# Tuning a nanobody against the phosphocarrier protein HPr

The starting design is a 125-residue nanobody that lies against HPr, here from an unclassified Planctomycetota bacterium, almost entirely through CDR3. All structures and outcomes below are computed, and none has been measured.

Target sequence: MEAKAVVQSAQGLHVRPARIVWENARRFDAEIRIRKGHRDFDVKSIFDIMELDAAKGTELTVRARGADAKKAVNVLVGLIGTDLDAVP

Starting nanobody: QVQLQESGGGLVQPGGSLRLSCAASGFTISDYAMGWFRQAPGKEREFVAASNWSDGSTNYADSVKGRFTISTDNAKNTVYLQMNSLNSGDTAVYYCAADLGGFVKDTGLHFYLYWGQGTQVTVSS

Predicted complex (target, then binder):
Amino acid sequence: MEAKAVVQSAQGLHVRPARIVWENARRFDAEIRIRKGHRDFDVKSIFDIMELDAAKGTELTVRARGADAKKAVNVLVGLIGTDLDAVP
Amino acid sequence: QVQLQESGGGLVQPGGSLRLSCAASGFTISDYAMGWFRQAPGKEREFVAASNWSDGSTNYADSVKGRFTISTDNAKNTVYLQMNSLNSGDTAVYYCAADLGGFVKDTGLHFYLYWGQGTQVTVSS
Repeated sequence: MEAKAVVQSAQGLHVRPARIVWENARRFDAEIRIRKGHRDFDVKSIFDIMELDAAKGTELTVRARGADAKKAVNVLVGLIGTDLDAVP
Repeated sequence: QVQLQESGGGLVQPGGSLRLSCAASGFTISDYAMGWFRQAPGKEREFVAASNWSDGSTNYADSVKGRFTISTDNAKNTVYLQMNSLNSGDTAVYYCAADLGGFVKDTGLHFYLYWGQGTQVTVSS
């Protein structure tokens, strides 16, 4: 399962938005990866998600495989496409 | 655009009842976990209740279990919180929220992406 998202967090996927994405990814029974350019990141790895550090406007490809793959892609695309710094 | 709008708050006597409403636009509530949170002055925002219509699941904080009932009207895209046997500990701003993941058992604020502006409930002595 695969879909594209454009980063909408005002300062990009910095520490707080990255943590929100990571915590949500852990809910799903699926392998979840994000491709940024030529690099591929494991969304369930806190180190990978922090290294991702995608700026606002960056196009990412969210890919998942497993029982929850469709739901995982939909939720993560929604998170990436939201300004998470504006969420409580 | 996504919007959640709470209504139905007000002043109520101890032992009384209120029904809160949350009208949603920009998304379909049946696809999400719809939840209620509350925040008393000087306190952290806390989970009250959540439901996911698609799998029929619900979750309630221990402090409201048996007194509060969450429900939905999908035709109106609206979620409700029926609050009975109110006491002073229920005084708070009540917020409607949506969790894209749909897991009602996950009560953390960081799982809820969409939030309303809140409605005040005051239980007077």

Numbering runs sequentially along each chain, with no antibody scheme. Binder D99 and D106 form salt bridges with target R27, while F103 and F111 pack against it, F103 also reaching target F28. Binder H110 hydrogen-bonds to target E23, and the G101 backbone to target K71. Binder L100 rests on target V75, L113 on target L79 and T82, and framework W115 on target P88.

Each candidate is built on, and compared with, the best design so far, called the template.

## 1. D106Q and Y112F

The candidate carrying D106Q and Y112F comes out behind in the prediction. Q106 still packs on target R27, but a neutral hydrogen bond replaces the salt bridge. Position 112 only grazes target V87 either way, and binder L113 picks up target G78. The lost charge pairing is a plausible cause, though the two mutations are not separated.

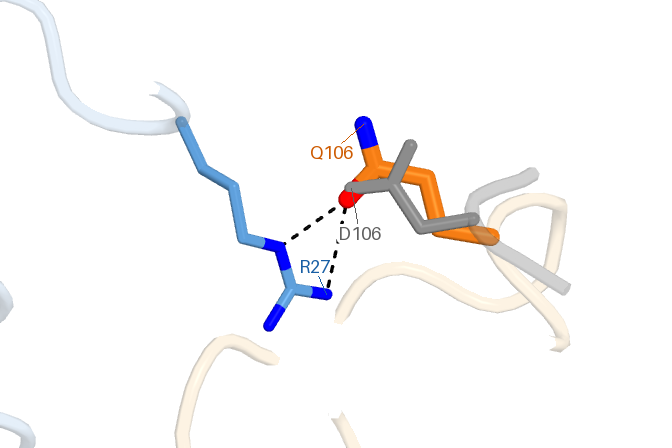
D106Q beside target R27, with the old side chain gray, the new one orange and target residues blue. Each close-up shows one of several predicted models, with close polar atoms joined by dashes; the text goes by what most predictions agree on, which may be fewer bonds.

## 2. L100Y and Y112H

Together, L100Y and Y112H are predicted to be very harmful. The nanobody no longer finds a reliable placement, so there are no new contacts to read. Tyrosine may fit poorly where leucine lay against target V75, but the histidine could also contribute.

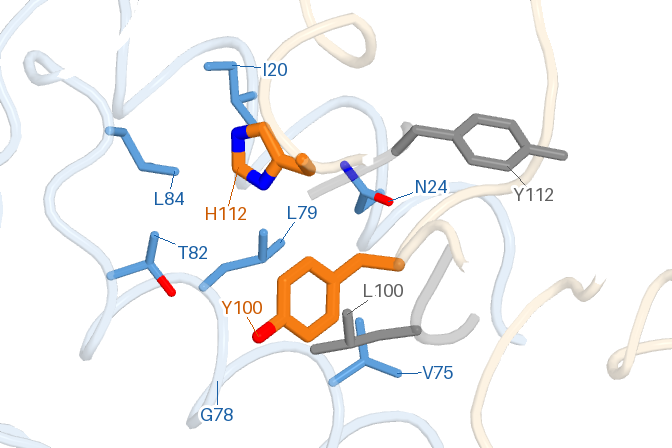
L100Y and Y112H, with target residues including V75, G78, L79 and T82.

## 3. L109P and H110I

With L109P and H110I, the candidate is superior by the score and becomes the template. H110 hydrogen-bonded to and packed on target E23. I110 gives up the bond but lies across target R19, I20 and E23, where it can cover the carbon portions of the charged side chains as well as the isoleucine. That broader packing may explain the gain. Position 109 has no lasting target contact as either residue, though proline could help by stiffening the loop.

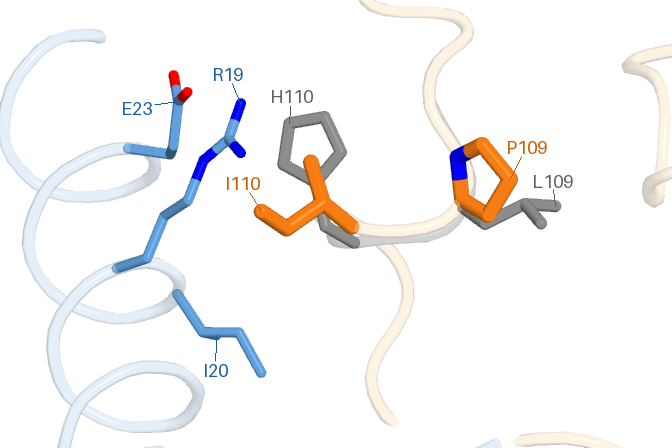
H110I and L109P near target R19, I20 and E23.

## 4. D99Q and L100Q

The double mutation D99Q and L100Q falls far behind in the prediction, and its binding mode is uncertain. It removes both the charge that paired with target R27 and the leucine that, in this template, covers target V75 and G78. Either loss could matter.

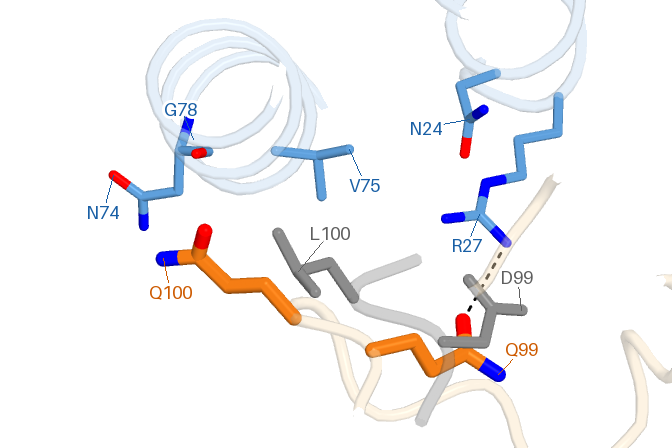
L100Q and D99Q, with target N24, R27, N74, V75 and G78.

## 5. L100I and F111L

Combining L100I with F111L gives a candidate that is inferior by the score. I100 keeps target V75 but loses G78. L111 retains the phenylalanine's contacts with target E23 and R27 and adds N24. Both positions stay hydrophobic, so shape may be the issue: isoleucine branches nearer the backbone, and leucine has no flat ring to lay against an arginine.

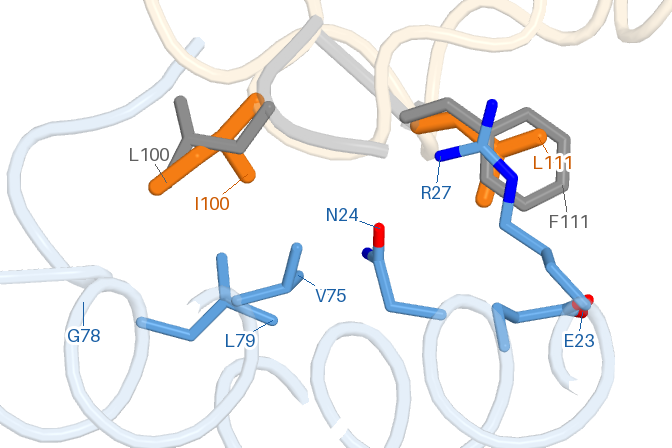
F111L and L100I, with target E23, N24, R27, V75, G78 and L79.

## 6. D55S

D55S is predicted to be harmless, with no real gain either, and the template stays as it is. This CDR2 position makes no steady contact with HPr as aspartate or serine, which fits the indifference.

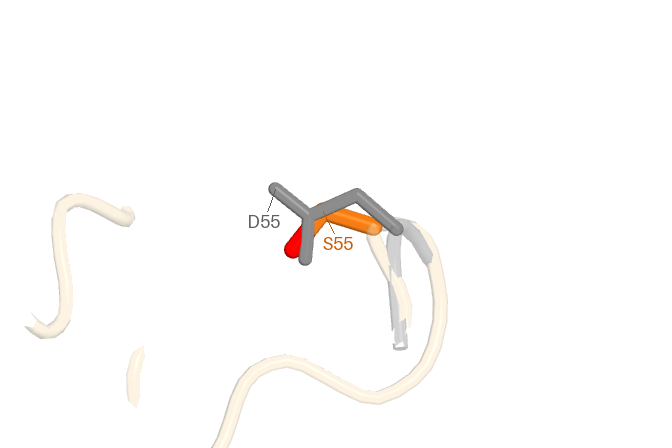
D55S, with no target residue near enough to be drawn.

## 7. V104P and I110H

The candidate with V104P and I110H is far inferior by the score. Histidine recovers its hydrogen bond to target E23 but gives up the packing on R19 and I20, consistent with a preference for isoleucine here. Position 104 stays off the target, yet proline could distort CDR3, so the reversion cannot take all the blame.

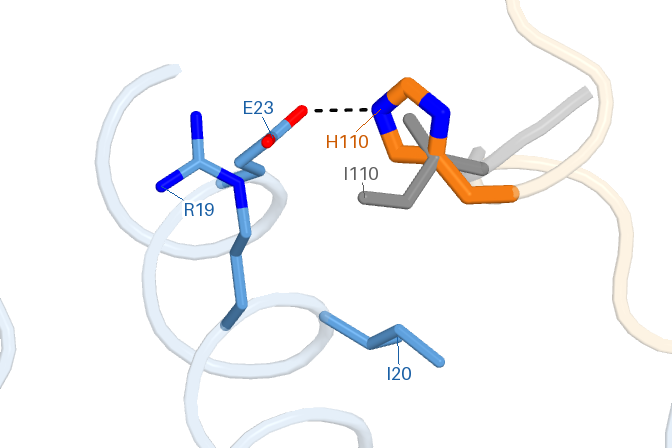
I110H beside target R19, I20 and E23.

## 8. F103E and F111T

F103E and F111T are predicted to do serious harm, leaving no trustworthy model of the complex. Both rings packed on target R27, with F103 also on target F28 and F111 on target E23. Glutamate might seem a natural partner for arginine, but these smaller, polar side chains probably cannot replace so much aromatic surface.

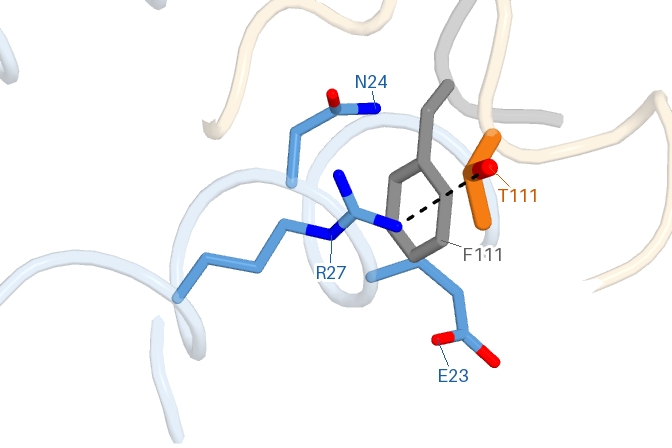
F111T beside target E23, N24 and R27.

## 9. D99W

On its own, D99W puts the candidate far behind in the prediction, with no dependable placement on HPr. Tryptophan cannot keep the salt bridge to target R27 and needs much more room than aspartate. Lost charge, crowding or both could be responsible.

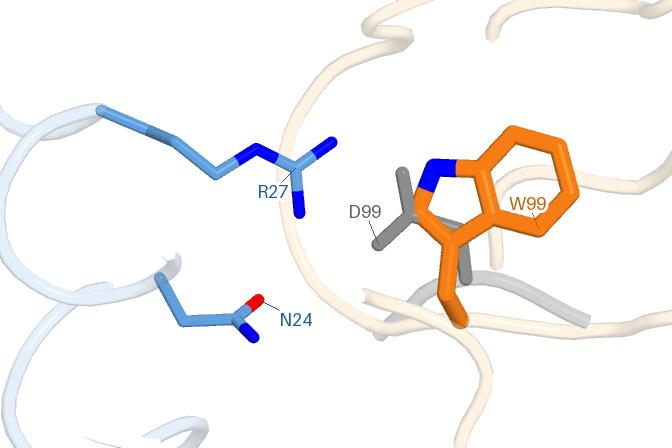
D99W near target N24 and R27, with the variant laid onto the earlier design's pose.

## 10. D55S and G108R

D55S paired with G108R comes out ahead in the prediction, and both mutations enter the template. G108 had no steady target contact, whereas R108 reaches out to form a salt bridge with target E23, despite coming close to the like charge of target R19. Elsewhere, binder F111 gains target N24, and D106 loses its packing on target R27 while keeping the salt bridge. Since D55S alone changed little and still makes no contact, the arginine is the likely source of the gain.

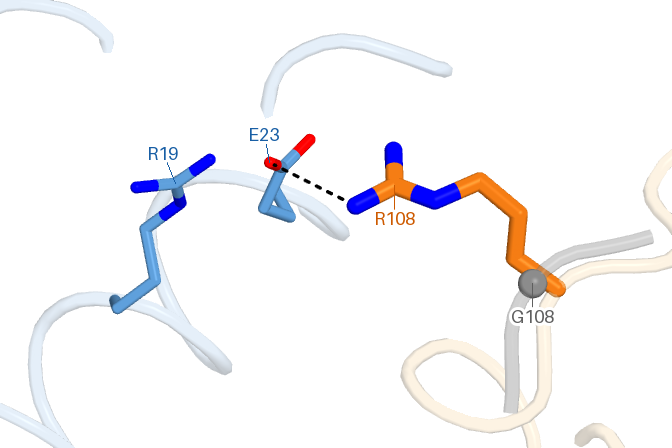
G108R with target R19 and E23.

## 11. G101N

The single mutation G101N is predicted to be severely harmful, and the model cannot place the nanobody with confidence. In the template, G101 sits in light contact with target R27, F28, K71 and V75. Those slight contacts may mean that there is little room for a side chain, or the loop may need a backbone shape that glycine adopts most easily.

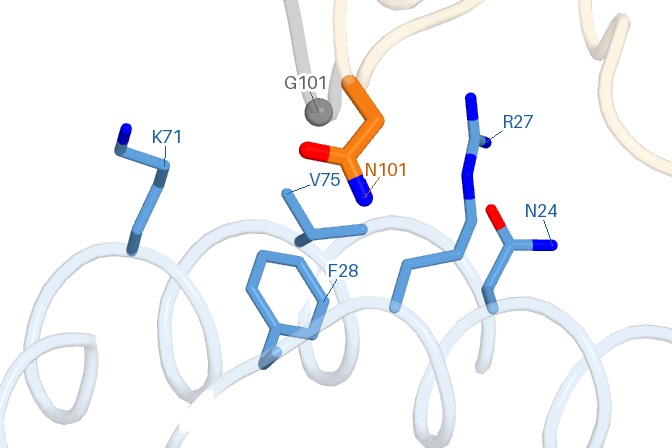
G101N among target N24, R27, F28, K71 and V75.

## 12. L100R and G101R

With L100R and G101R, the candidate is far inferior by the score and again lacks a credible binding mode. Two long, positive side chains replace the leucine on target V75 and the glycine next to it, close to positively charged target R27 and K71. Crowding and repulsion are both plausible.

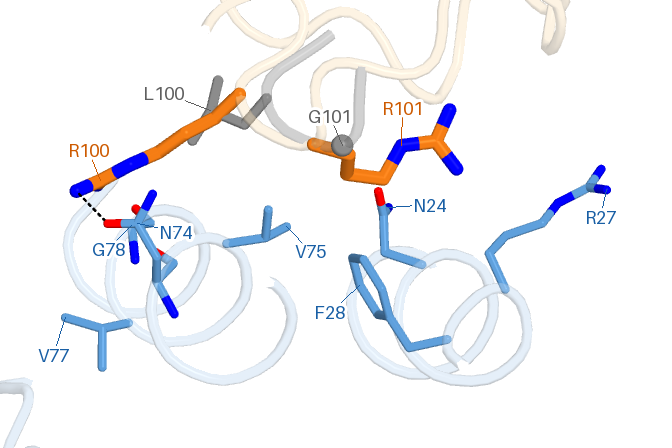
G101R and L100R, with target residues including R27, F28, V75 and G78.

## 13. L113F

L113F comes out far behind in the prediction. Phenylalanine keeps the leucine's packing on target L79 and T82 and adds G78, so the contacts alone do not explain the drop. The rigid ring may be an awkward shape for this patch.

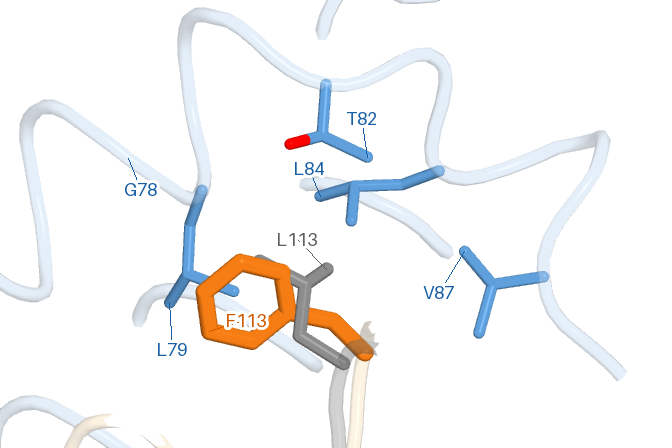
L113F with target G78, L79, T82, L84 and V87.

## 14. L113I

L113I is predicted to be helpful, and this candidate becomes the template. Isoleucine holds target L79 and T82 and also reaches L84, while binder L100 shifts from target V75 to G78. Leucine and isoleucine are the same size, so the gain probably comes from branching that better matches this largely nonpolar patch.

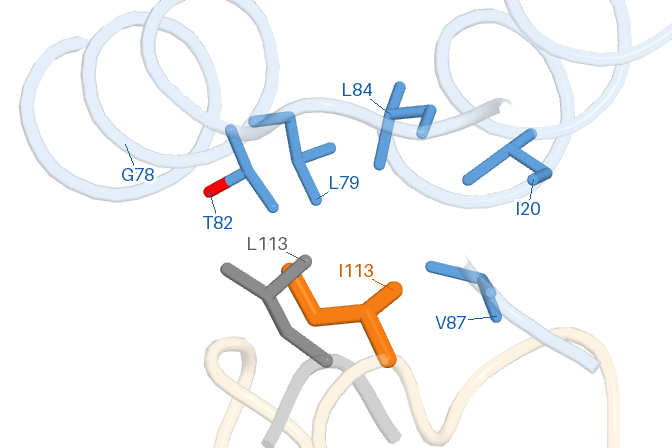
L113I with target residues including L79, T82 and L84.

## 15. D99L and R108Y

The pair D99L and R108Y is much inferior by the score, and no reliable complex emerges. The mutations remove the charges behind two salt bridges, from D99 to target R27 and from R108 to target E23. Their shares cannot be separated, but the result fits a need for charge complementarity along this helix.

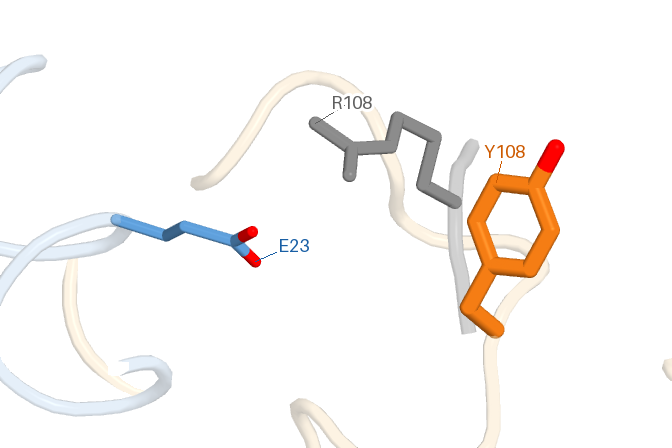
R108Y beside target E23.

## 16. D106E and I113L

D106E together with I113L lands far behind in the prediction. Glutamate keeps the negative charge, yet it only packs on target R27 and loses the salt bridge, perhaps because its extra length misplaces the carboxylate. Leucine at 113 again misses target L84. The drop is larger than the earlier gain from L113I, which suggests that the glutamate costs something too.

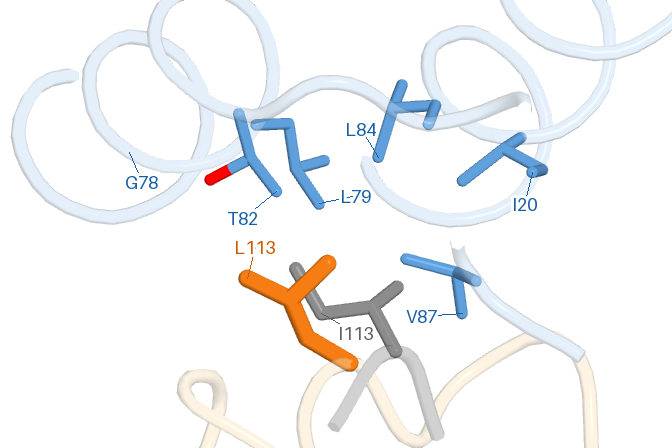
I113L with target residues including L79, T82 and L84.

## 17. I113Y

The prediction rates I113Y as very harmful. Of the isoleucine's partners, target L79, T82 and L84, tyrosine keeps only L79. Binder L100 also loses target G78, although D106 regains packing on target R27. As with phenylalanine, a ring seems to suit this site poorly.

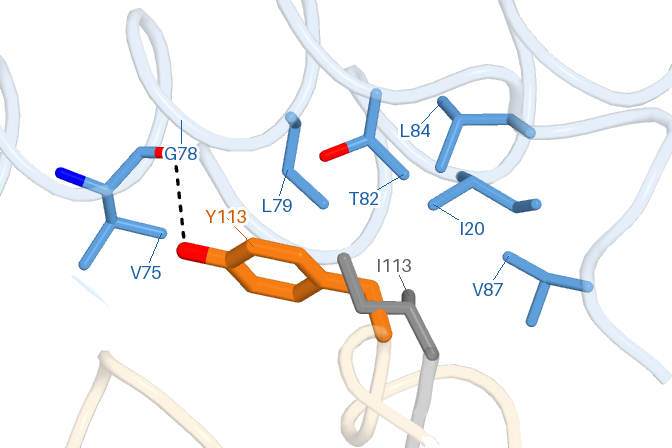
I113Y with target residues including G78, L79, T82 and L84.

## 18. D99F

D99F leaves the candidate far inferior by the score, without a convincing position on the target. An aromatic ring can stack on arginine, but here it evidently does not substitute for the salt bridge to target R27. Every replacement tried at 99 removes the charge and adds bulk, so either could underlie the pattern.

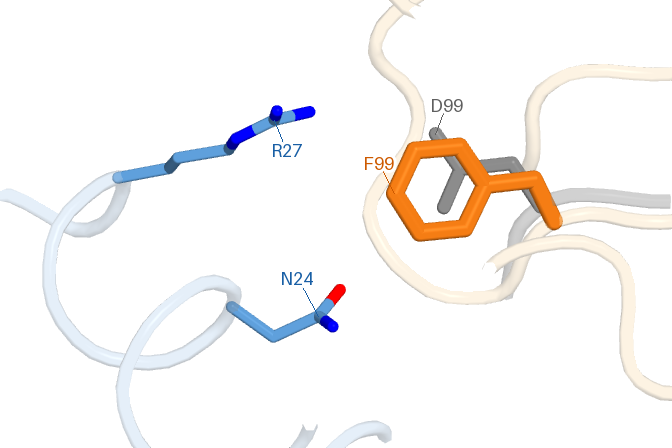
D99F near target N24 and R27.

## 19. I113P and Y114V

The candidate with I113P and Y114V comes out a long way behind in the prediction. P113 retains target L79 but loses T82 and L84, and V114 gives up the tyrosine's glancing contact with T82. Binder D106 picks up packing on target R27. Proline probably covers too little of the patch and may bend the backbone, though the valine could share the blame.

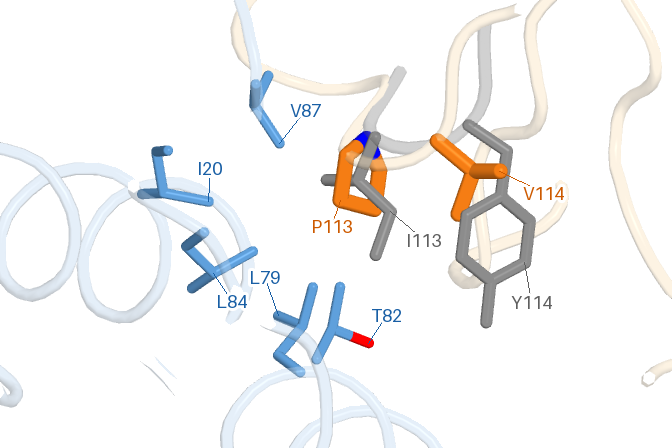
I113P and Y114V, with target I20, L79, T82, L84 and V87.

## The best design and what HPr wants

Candidate 14 is the best overall, carrying D55S, G108R, L109P, H110I and L113I. It is far superior to the start by the score, and its interface is predicted with confidence.

Final nanobody: QVQLQESGGGLVQPGGSLRLSCAASGFTISDYAMGWFRQAPGKEREFVAASNWSSGSTNYADSVKGRFTISTDNAKNTVYLQMNSLNSGDTAVYYCAADLGGFVKDTRPIFYIYWGQGTQVTVSS

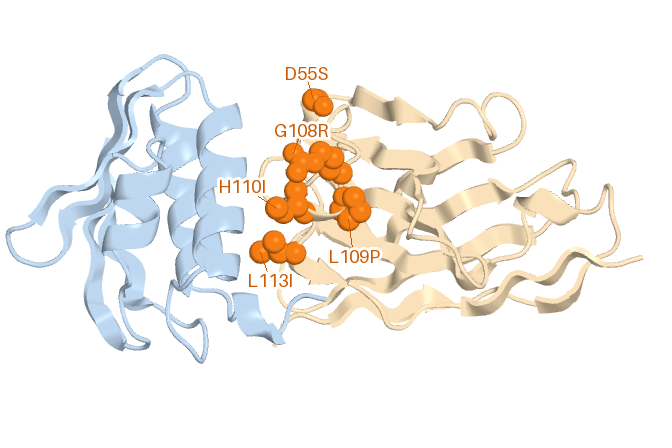
The final complex, with the target pale blue, the binder pale orange and side chains that differ from the start as orange spheres.

The predictions favor a binder organized around target R27, with aspartates at 99 and 106 for salt bridges and phenylalanines at 103 and 111 for packing. The evidence is firmest for D99, since the others were changed only in pairs. On the same helix, they favor arginine at binder 108 to pair with target E23, and isoleucine at 110 to cover target I20 and E23.

On the more nonpolar side, they favor isoleucine at binder 113 against target L79, T82 and L84, leucine at 100 near target V75 and G78, and glycine at 101, whose backbone bonds to target K71. Framework R45 and W115 rest on target P88, though neither was varied, and binder 55 appears indifferent to aspartate or serine.

The predictions argue against rings at 113, a side chain at 101, bulky neutral residues at 99, and combinations that strip away the salt bridges or the hydrophobic side chains at 100, 103 and 111. An added contact is not enough on this surface, where the favored designs match both charge and side-chain shape.